This site on a PD-(D/E)XK nuclease superfamily protein from Halanaerobium posed a problem of mixed chemistry. Aromatic and aliphatic side chains lay between an asparagine-rich loop and scattered charges, so a nanobody had to cover a greasy patch while compensating the polar groups it stripped of water. All structures and outcomes here are computed predictions, and experiments might show otherwise.

Target sequence: MTEAEMVKICYDKFKVNNNYKNIIREVPFLSRSIDMVLVTHKNEIVSIEFKLKNWKQAIKQALDHKNGADRAYICMPEPPTGFNKLFIEELKERGIGLIEFNPADDAINFIIEAEKNDNRWFPNINSLKDIVNRIANKKIFAI

Starting nanobody: QVQLVESGGGLVQPGRSLRLSCAASGYTVAHRQLAWYRQAPGKQRELVASIWSSILIYYADSVKGRFTISRDNGKNTVYLQMNSLKPEDTAVYYCNVNNNKYWGQGTQVTVSS

Here is the predicted structure of the unmutated complex.
């Protein structure tokens, strides 16, 4: 299974349940692209970074997302030996959420809730909100 | 093998409450996407409520403020609390988990005088 295949499966599953106002893939932010953004019914911006194995890089990217997003998640399949203890400790320390993807039944599990960002990067939060709103209002197709 | 068994439906007068239950076996409801759908006679099945996480919850406009989706992980059970029931809530209610992958058989709710 490739990372792109996992992103598509998760995107399709999120689309069927109306649990958000908007869902957008490949959102440009800070010279990079956020894999997926959800806009909640309470107008919170939720970012999701997808990785198959490299949890250190996933945390680095999710920390970049926290410059603009209200909440940041990482989505990964669980390794056979379970998630690395250091990974879990880093997620909880930094307030980053964890979504487990189960490739056997394509289940998506929110196993660690992301904490709301304390707005220490307020100008970046406004910038990401502006980008997301422009994409949603223009009705452009998701990548 | 995954089994979902709904209960708690029945005939009730308008303004009353019911709590639907969906007991799961072979499938853990904790942390999972959960949903309730309903289908009235002559209509298409519609999403009533769904939950992914504490921040990703949906209610149809027709039930907002009256219905509450929840779970009890200890009992491996999904609930739909239905308050202030109206005749238009009459339908077969279906428990659904894993985004339309696993379905219960449905329980009839009838709201009439």
């Amino acid at each position: 299974m490739t990372e792109a295949e996992m992103v598509k499966i998760c995107y399709d599953k999120f689309k069927v349940n109306n649990n958000y106002k908007n869902i957008i893939r490949e959102v440009p932010f800070l010279s990079r692209s956020i894999d997926m953004v959800l806009v909640t019914h309470k107008n919170e911006i939720v970012s999701i970074e997808f990785k198959l194995k490299n949890w250190k890089q996933a945390i680095k990217q999710a920390l970049d997302h926290k410059n603009g997003a209200d909440r940041a998640y990482i989505c990964m399949p669980e390794p056979p030996t379970g998630f690395n203890k250091l990974f879990i400790e880093e997620l909880k320390e930094r307030g980053i959420g964890l979504i487990e993807f189960n490739p056997a039944d394509d289940a998506i599990n929110f196993i660690i809730e992301a904490e709301k960002n304390d707005n220490r990067w307020f100008p970046n939060i406004n910038s990401l909100k502006d980008i997301v709103n422009r994409i949603a209002n223009k009705k452009i197709f998701a990548i | 093998q995954v089994q979902l068994v709904e209960s708690g439906g029945g005939l009730v007068q308008p303004g009353r409450s019911l709590r639907l239950s969906c007991a799961a076996s072979g499938y853990t409801v904790a942390h999972r996407q959960l949903a309730w759908y309903r289908q009235a006679p002559g209509k298409q099945r519609e999403l009533v409520a769904s939950i992914w996480s504490s921040i990703l919850i949906y209610y149809a406009d027709s039930v907002k403020g009256r219905f509450t989706i929840s779970r009890d992980n200890g009992k491996n059970t999904v609930y739909l609390q239905m308050n202030s029931l109206k005749p238009e809530d009459t339908a077969v209610y279906y428990c659904n988990v894993n985004n339309n992958k696993y379905w219960g058989q449905g329980t009839q709710v009838t709201v009439s005088s």

Numbering is sequential along each chain, without an antibody scheme. Each step modified the best design so far, called the template.

## Step 1: Positions 33 and 98

Our model estimated that Gln33→Ile/Asn98→Tyr diminished binding. In CDR3, Asn98 had hydrogen-bonded to target Lys13 and the Asp105 backbone, whereas Gln33 in CDR1 only grazed the target. The variant could not be placed reliably, but a bulky ring may have been unable to reproduce asparagine's short polar links.

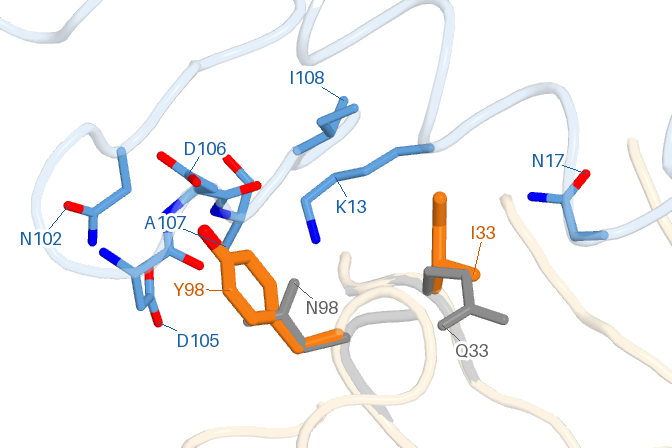
Gln33→Ile/Asn98→Tyr is overlaid on the template's pose, with old side chains gray, new ones orange, and target residues including Lys13, Asn17 and Asp105 blue. Dashes in these pictures mark polar contacts in a single prediction; the text follows the consensus of the predictions, so the two can differ.

## Step 2: Positions 54 and 58

With Ser54→Tyr/Tyr58→Phe in CDR2, the predicted association deteriorated. Phe58 still lay against target Asn18 and Asn19, but position 54 exchanged its backbone and side-chain hydrogen bonds to target Glu113 for simple packing. That was plausibly a poor trade beside a carboxylate.

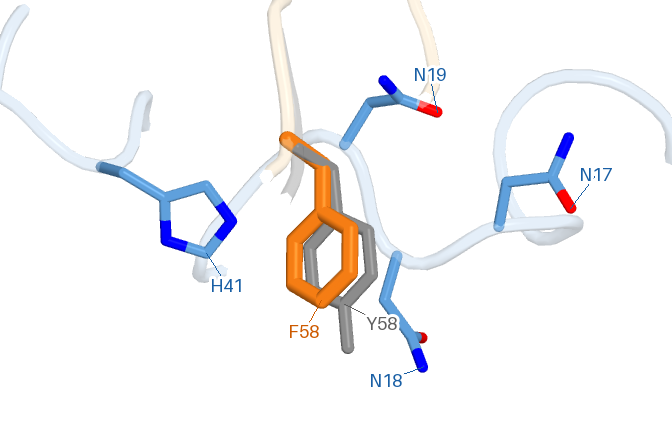
Tyr58→Phe is shown beside target Asn18, Asn19 and His41.

## Step 3: Positions 50 and 53

Given Ser50→Ile/Ser53→Arg, the variant was expected to bind far less well than the template. In CDR2, Ser50 had hydrogen-bonded to target Asn17 and Asn19, and Ser53 had rested on target Phe110. No dependable pose emerged, so crowding at these small residues remained an inference.

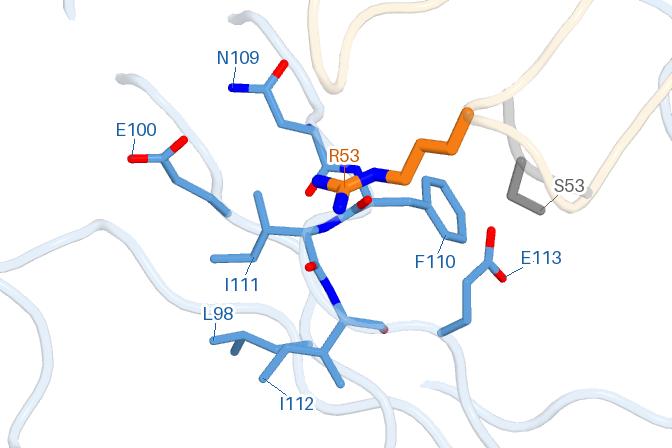
Ser53→Arg is overlaid on the template's pose near target Phe110 and Glu113.

## Step 4: Positions 31, 33 and 102

The computed effect of His31→Asp/Gln33→Ile/Tyr102→Trp on binding was negative. His31 in CDR1 had paired backbone to backbone with target Phe110 and packed against it and Ile111, while the other two residues made only glancing contact. Aspartate may have suited that nonpolar surface poorly, although the variant's placement was uncertain.

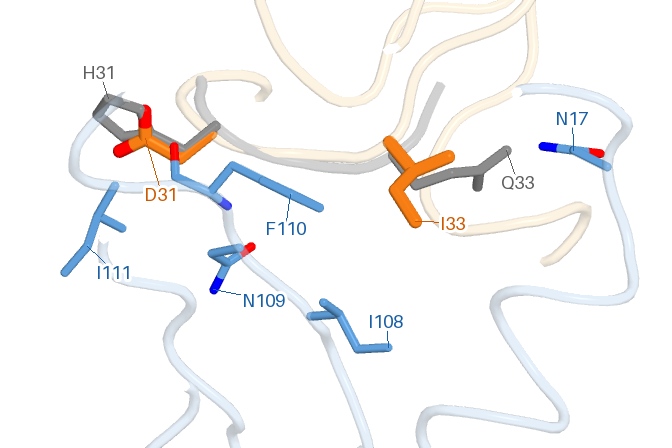
His31→Asp/Gln33→Ile is shown with target Asn17, Phe110 and Ile111.

## Step 5: Positions 56 and 57

The model estimated that Leu56→Phe/Ile57→Tyr boosted binding, and this CDR2 variant became the template. Leu56 had touched target Asn19, Leu38, Thr40 and Phe110. Phe56 gave up a backbone hydrogen bond to target Asn19 and settled against the wholly nonpolar Leu38, Val46 and Phe110. Since Tyr57 stayed peripheral, better hydrophobic packing was the likelier explanation, though neither substitution was tested alone.

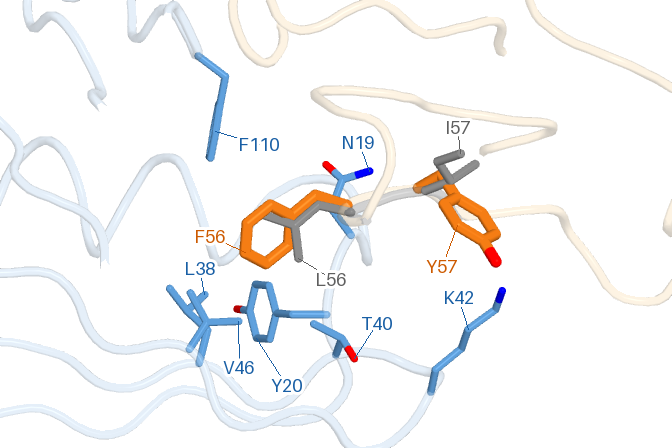
Leu56→Phe/Ile57→Tyr is shown with target Leu38, Lys42, Val46 and Phe110.

## Step 6: Positions 31 and 56

With His31→Trp/Phe56→Trp, the modelled association deteriorated sharply, and no convincing complex formed. His31 had held the target strand at Phe110, and Phe56 had occupied the adjoining hydrophobic patch. An indole may have been too large for either place.

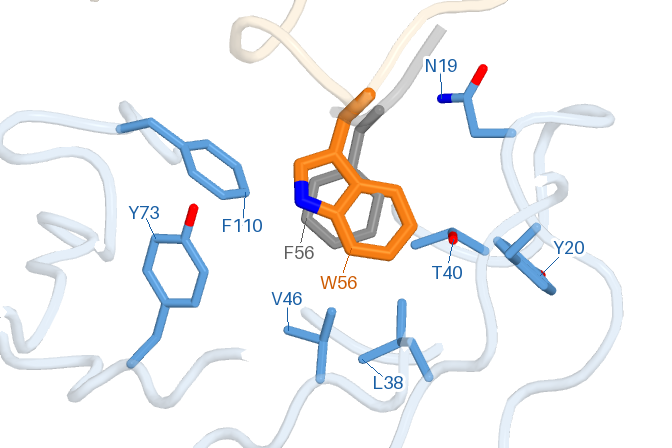
Phe56→Trp is shown among target Leu38, Val46, Tyr73 and Phe110.

## Step 7: Positions 50, 53 and 100

Given Ser50→Gln/Ser53→Arg/Asn100→Val, binding was expected to fall far short of the template's. Ser50 and CDR3's Asn100 had both hydrogen-bonded to target Asn17. The new geometry was unresolved, but valine has no polar side chain, and glutamine's polarity did not rescue a design that again enlarged both serines.

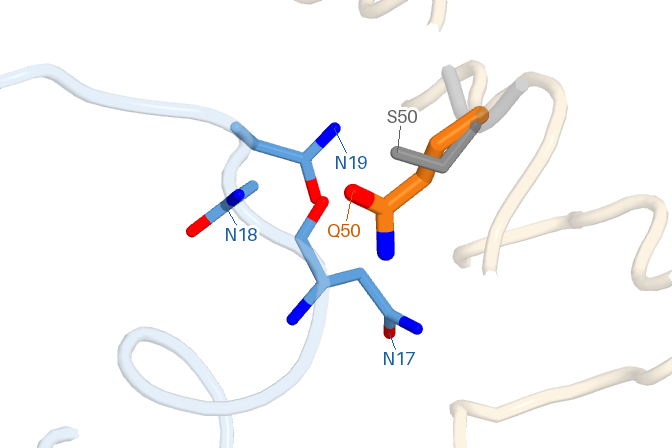
Ser50→Gln is overlaid on the template's pose beside target Asn17, Asn18 and Asn19.

## Step 8: Positions 31, 51 and 54

The predicted effect of His31→Asn/Ile51→Leu/Ser54→Pro on binding was neutral, so the template stayed. Asn31 lost histidine's hydrogen bonds to target Phe110, and Leu51 remained marginal. Proline, lacking an amide hydrogen, merely leaned on target Glu113 where the serine backbone had bonded. The contacts did not explain why these losses cost so little.

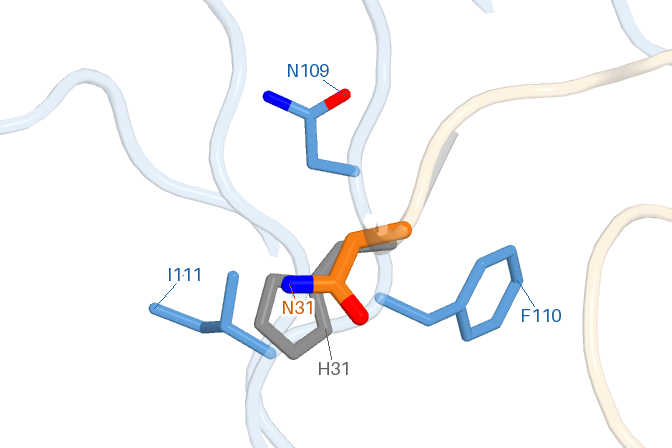
His31→Asn is shown against target Asn109, Phe110 and Ile111.

## Step 9: Positions 32 and 52

By the model's estimate, Arg32→Lys/Trp52→Glu strengthened binding, and both were carried forward. In CDR1, Lys32 lost arginine's salt bridge to target Asp105 but still packed against Ala107 and Asn109. In CDR2, Trp52 had spread over target Lys13, Phe14, Ile108 and Phe110. Glutamate retained contact with both rings and hydrogen-bonded to target Asn17 and Asn19. Its methylenes and polar tip may have matched this boundary between greasy and polar surfaces.

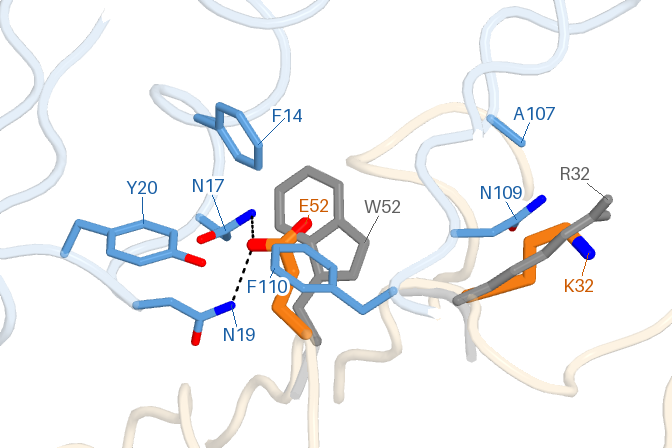
Arg32→Lys/Trp52→Glu is shown with target Phe14, Asn17, Asn19, Asn109 and Phe110.

## Step 10: Position 55

With Ile55→Phe alone, the predicted association improved, giving a new template. This CDR2 residue had packed against target Arg71, and the ring reached Glu113 as well. A flat aromatic face probably covered those long charged side chains better, although hydrogen bonds also shifted elsewhere.

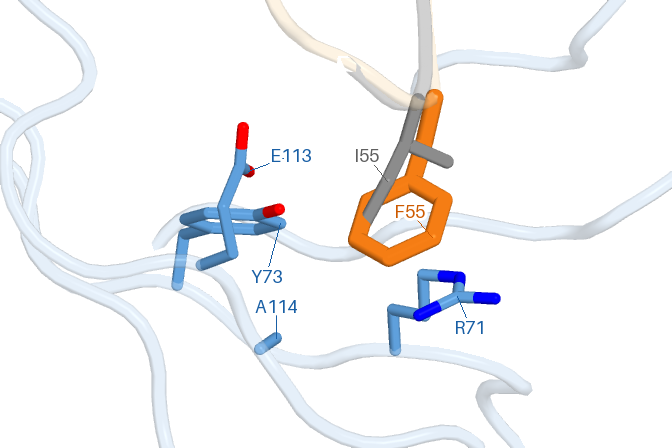
Ile55→Phe is shown near target Arg71, Tyr73 and Glu113.

## Step 11: Positions 52 and 102

Given Glu52→Leu/Tyr102→Phe, the variant was expected to bind much more weakly than the template. Leu52 still touched target Phe14 and Phe110 but lost the hydrogen bond that glutamate by then made to target Tyr20. Position 102 in CDR3 lost only a faint contact with target Asp105. This suggested that position 52 needed a polar tip as well as packing.

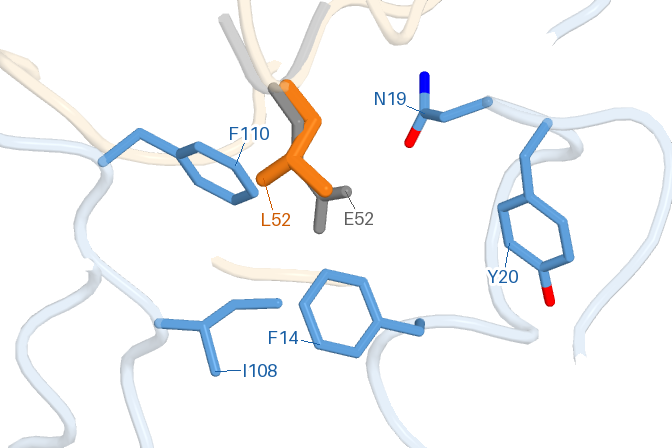
Glu52→Leu is shown among target Phe14, Tyr20 and Phe110.

## Step 12: Positions 53 and 101

The computed effect of Ser53→Tyr/Lys101→Pro on binding was strongly negative. Ser53 had fitted against target Phe110 while hydrogen-bonding to Glu113, and Lys101 had lain against target Asp105. Tyrosine may have overfilled its space, or proline distorted CDR3, but there was no trustworthy pose to decide between them.

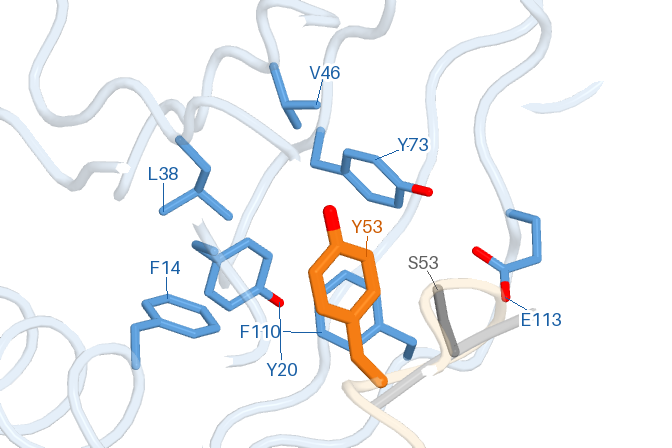
Ser53→Tyr is overlaid on the template's pose near target Tyr73, Phe110 and Glu113.

## Step 13: Positions 50 and 54

Our model estimated that Ser50→His/Ser54→Tyr greatly diminished binding. His50 still bonded to target Asn17 but lost serine's links to that residue's backbone and to Asn19. Tyr54 kept the backbone bond to target Glu113. Farther away, the binder's Tyr27 and His31 lost contacts, hinting that the added bulk shifted the nanobody.

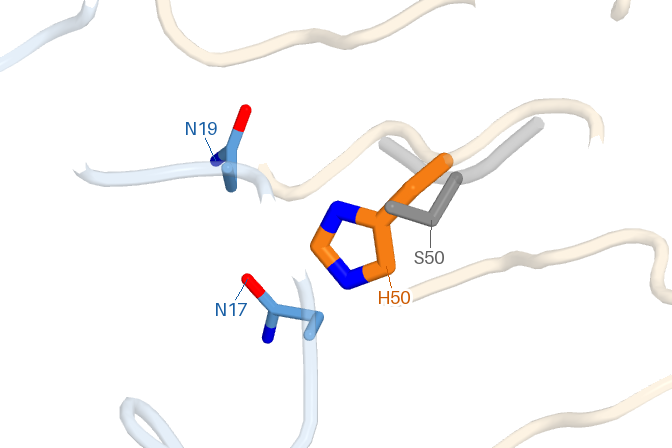
Ser50→His is shown beside target Asn17 and Asn19.

## Step 14: Positions 53, 57 and 101

With Ser53→Asp/Tyr57→Leu/Lys101→Tyr, the modelled association worsened greatly. Asp53 gained a hydrogen bond to target Tyr73 but put a negative charge beside target Glu113, serine's former partner. Leu57 lost a hydrogen bond to target Lys42, while Tyr101 preserved packing against target Asp105. Charge repulsion seemed the likeliest cause.

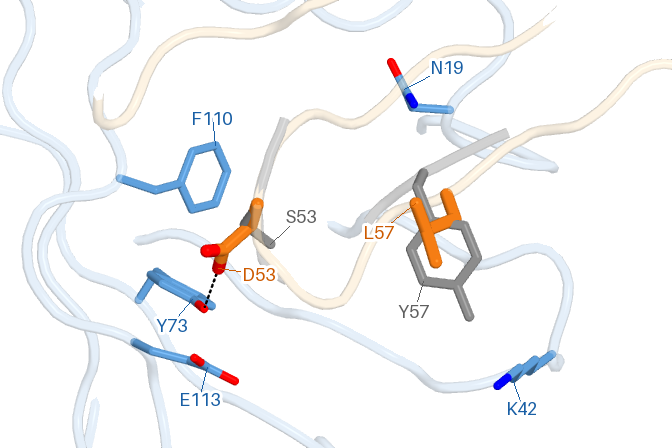
Ser53→Asp/Tyr57→Leu is shown with target Lys42, Tyr73 and Glu113.

## Step 15: Positions 51, 54 and 57

Given Ile51→Leu/Ser54→Asn/Tyr57→Val, the variant was expected to surpass the template in binding, and it was kept. Asn54 retained the backbone bond to target Glu113 and added packing there. Leu51 stayed marginal, and Val57 surrendered the bond to target Lys42, which was apparently dispensable. The binder's Gln33 also engaged target Val16 and Asn17, so the gain may have been distributed.

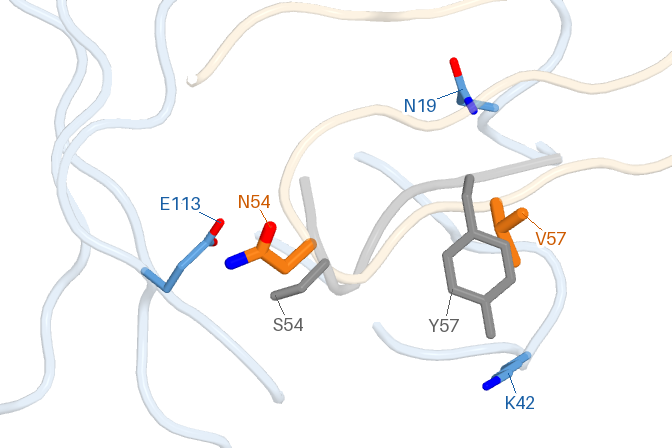
Ser54→Asn/Tyr57→Val is shown with target Asn19, Lys42 and Glu113.

## The resulting design

The best design came from step 15 and carried Arg32→Lys/Ile51→Leu/Trp52→Glu/Ser54→Asn/Ile55→Phe/Leu56→Phe/Ile57→Val. It was predicted to bind far better than the starting nanobody, with a confidently modelled interface.

Final sequence: QVQLVESGGGLVQPGRSLRLSCAASGYTVAHKQLAWYRQAPGKQRELVASLESNFFVYYADSVKGRFTISRDNGKNTVYLQMNSLKPEDTAVYYCNVNNNKYWGQGTQVTVSS

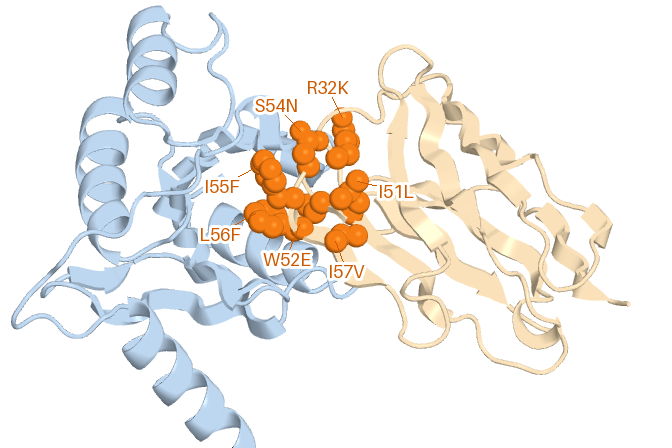
The whole complex is shown with the target pale blue, the binder pale orange and the side chains that differ from the start as orange spheres.

The predictions favored a CDR2 matched to both sides of the site's chemistry. Phenylalanine suited binder position 55, against target Arg71 and Glu113, and position 56, over target Val46 and Phe110. Glutamate at 52 combined packing with a hydrogen bond to target Tyr20. Small serines at 50 and 53 bonded to the target's asparagine loop and Glu113 respectively, and asparagine at 54 also engaged that glutamate. Around this core, the binder's His31 and Lys32 held the target strand, while its Gln33, Tyr37 and Asn98 to Asn100 supplied further hydrogen bonds.

The predictions disfavored designs with larger residues at binder positions 50 or 53, an acid at 31 or 53, leucine at 52, tyrosine at 54, or tryptophan at 31 and 56. Each came with other substitutions, so the best-supported warning was the one that recurred most: avoid enlarging the serines at 50 and 53.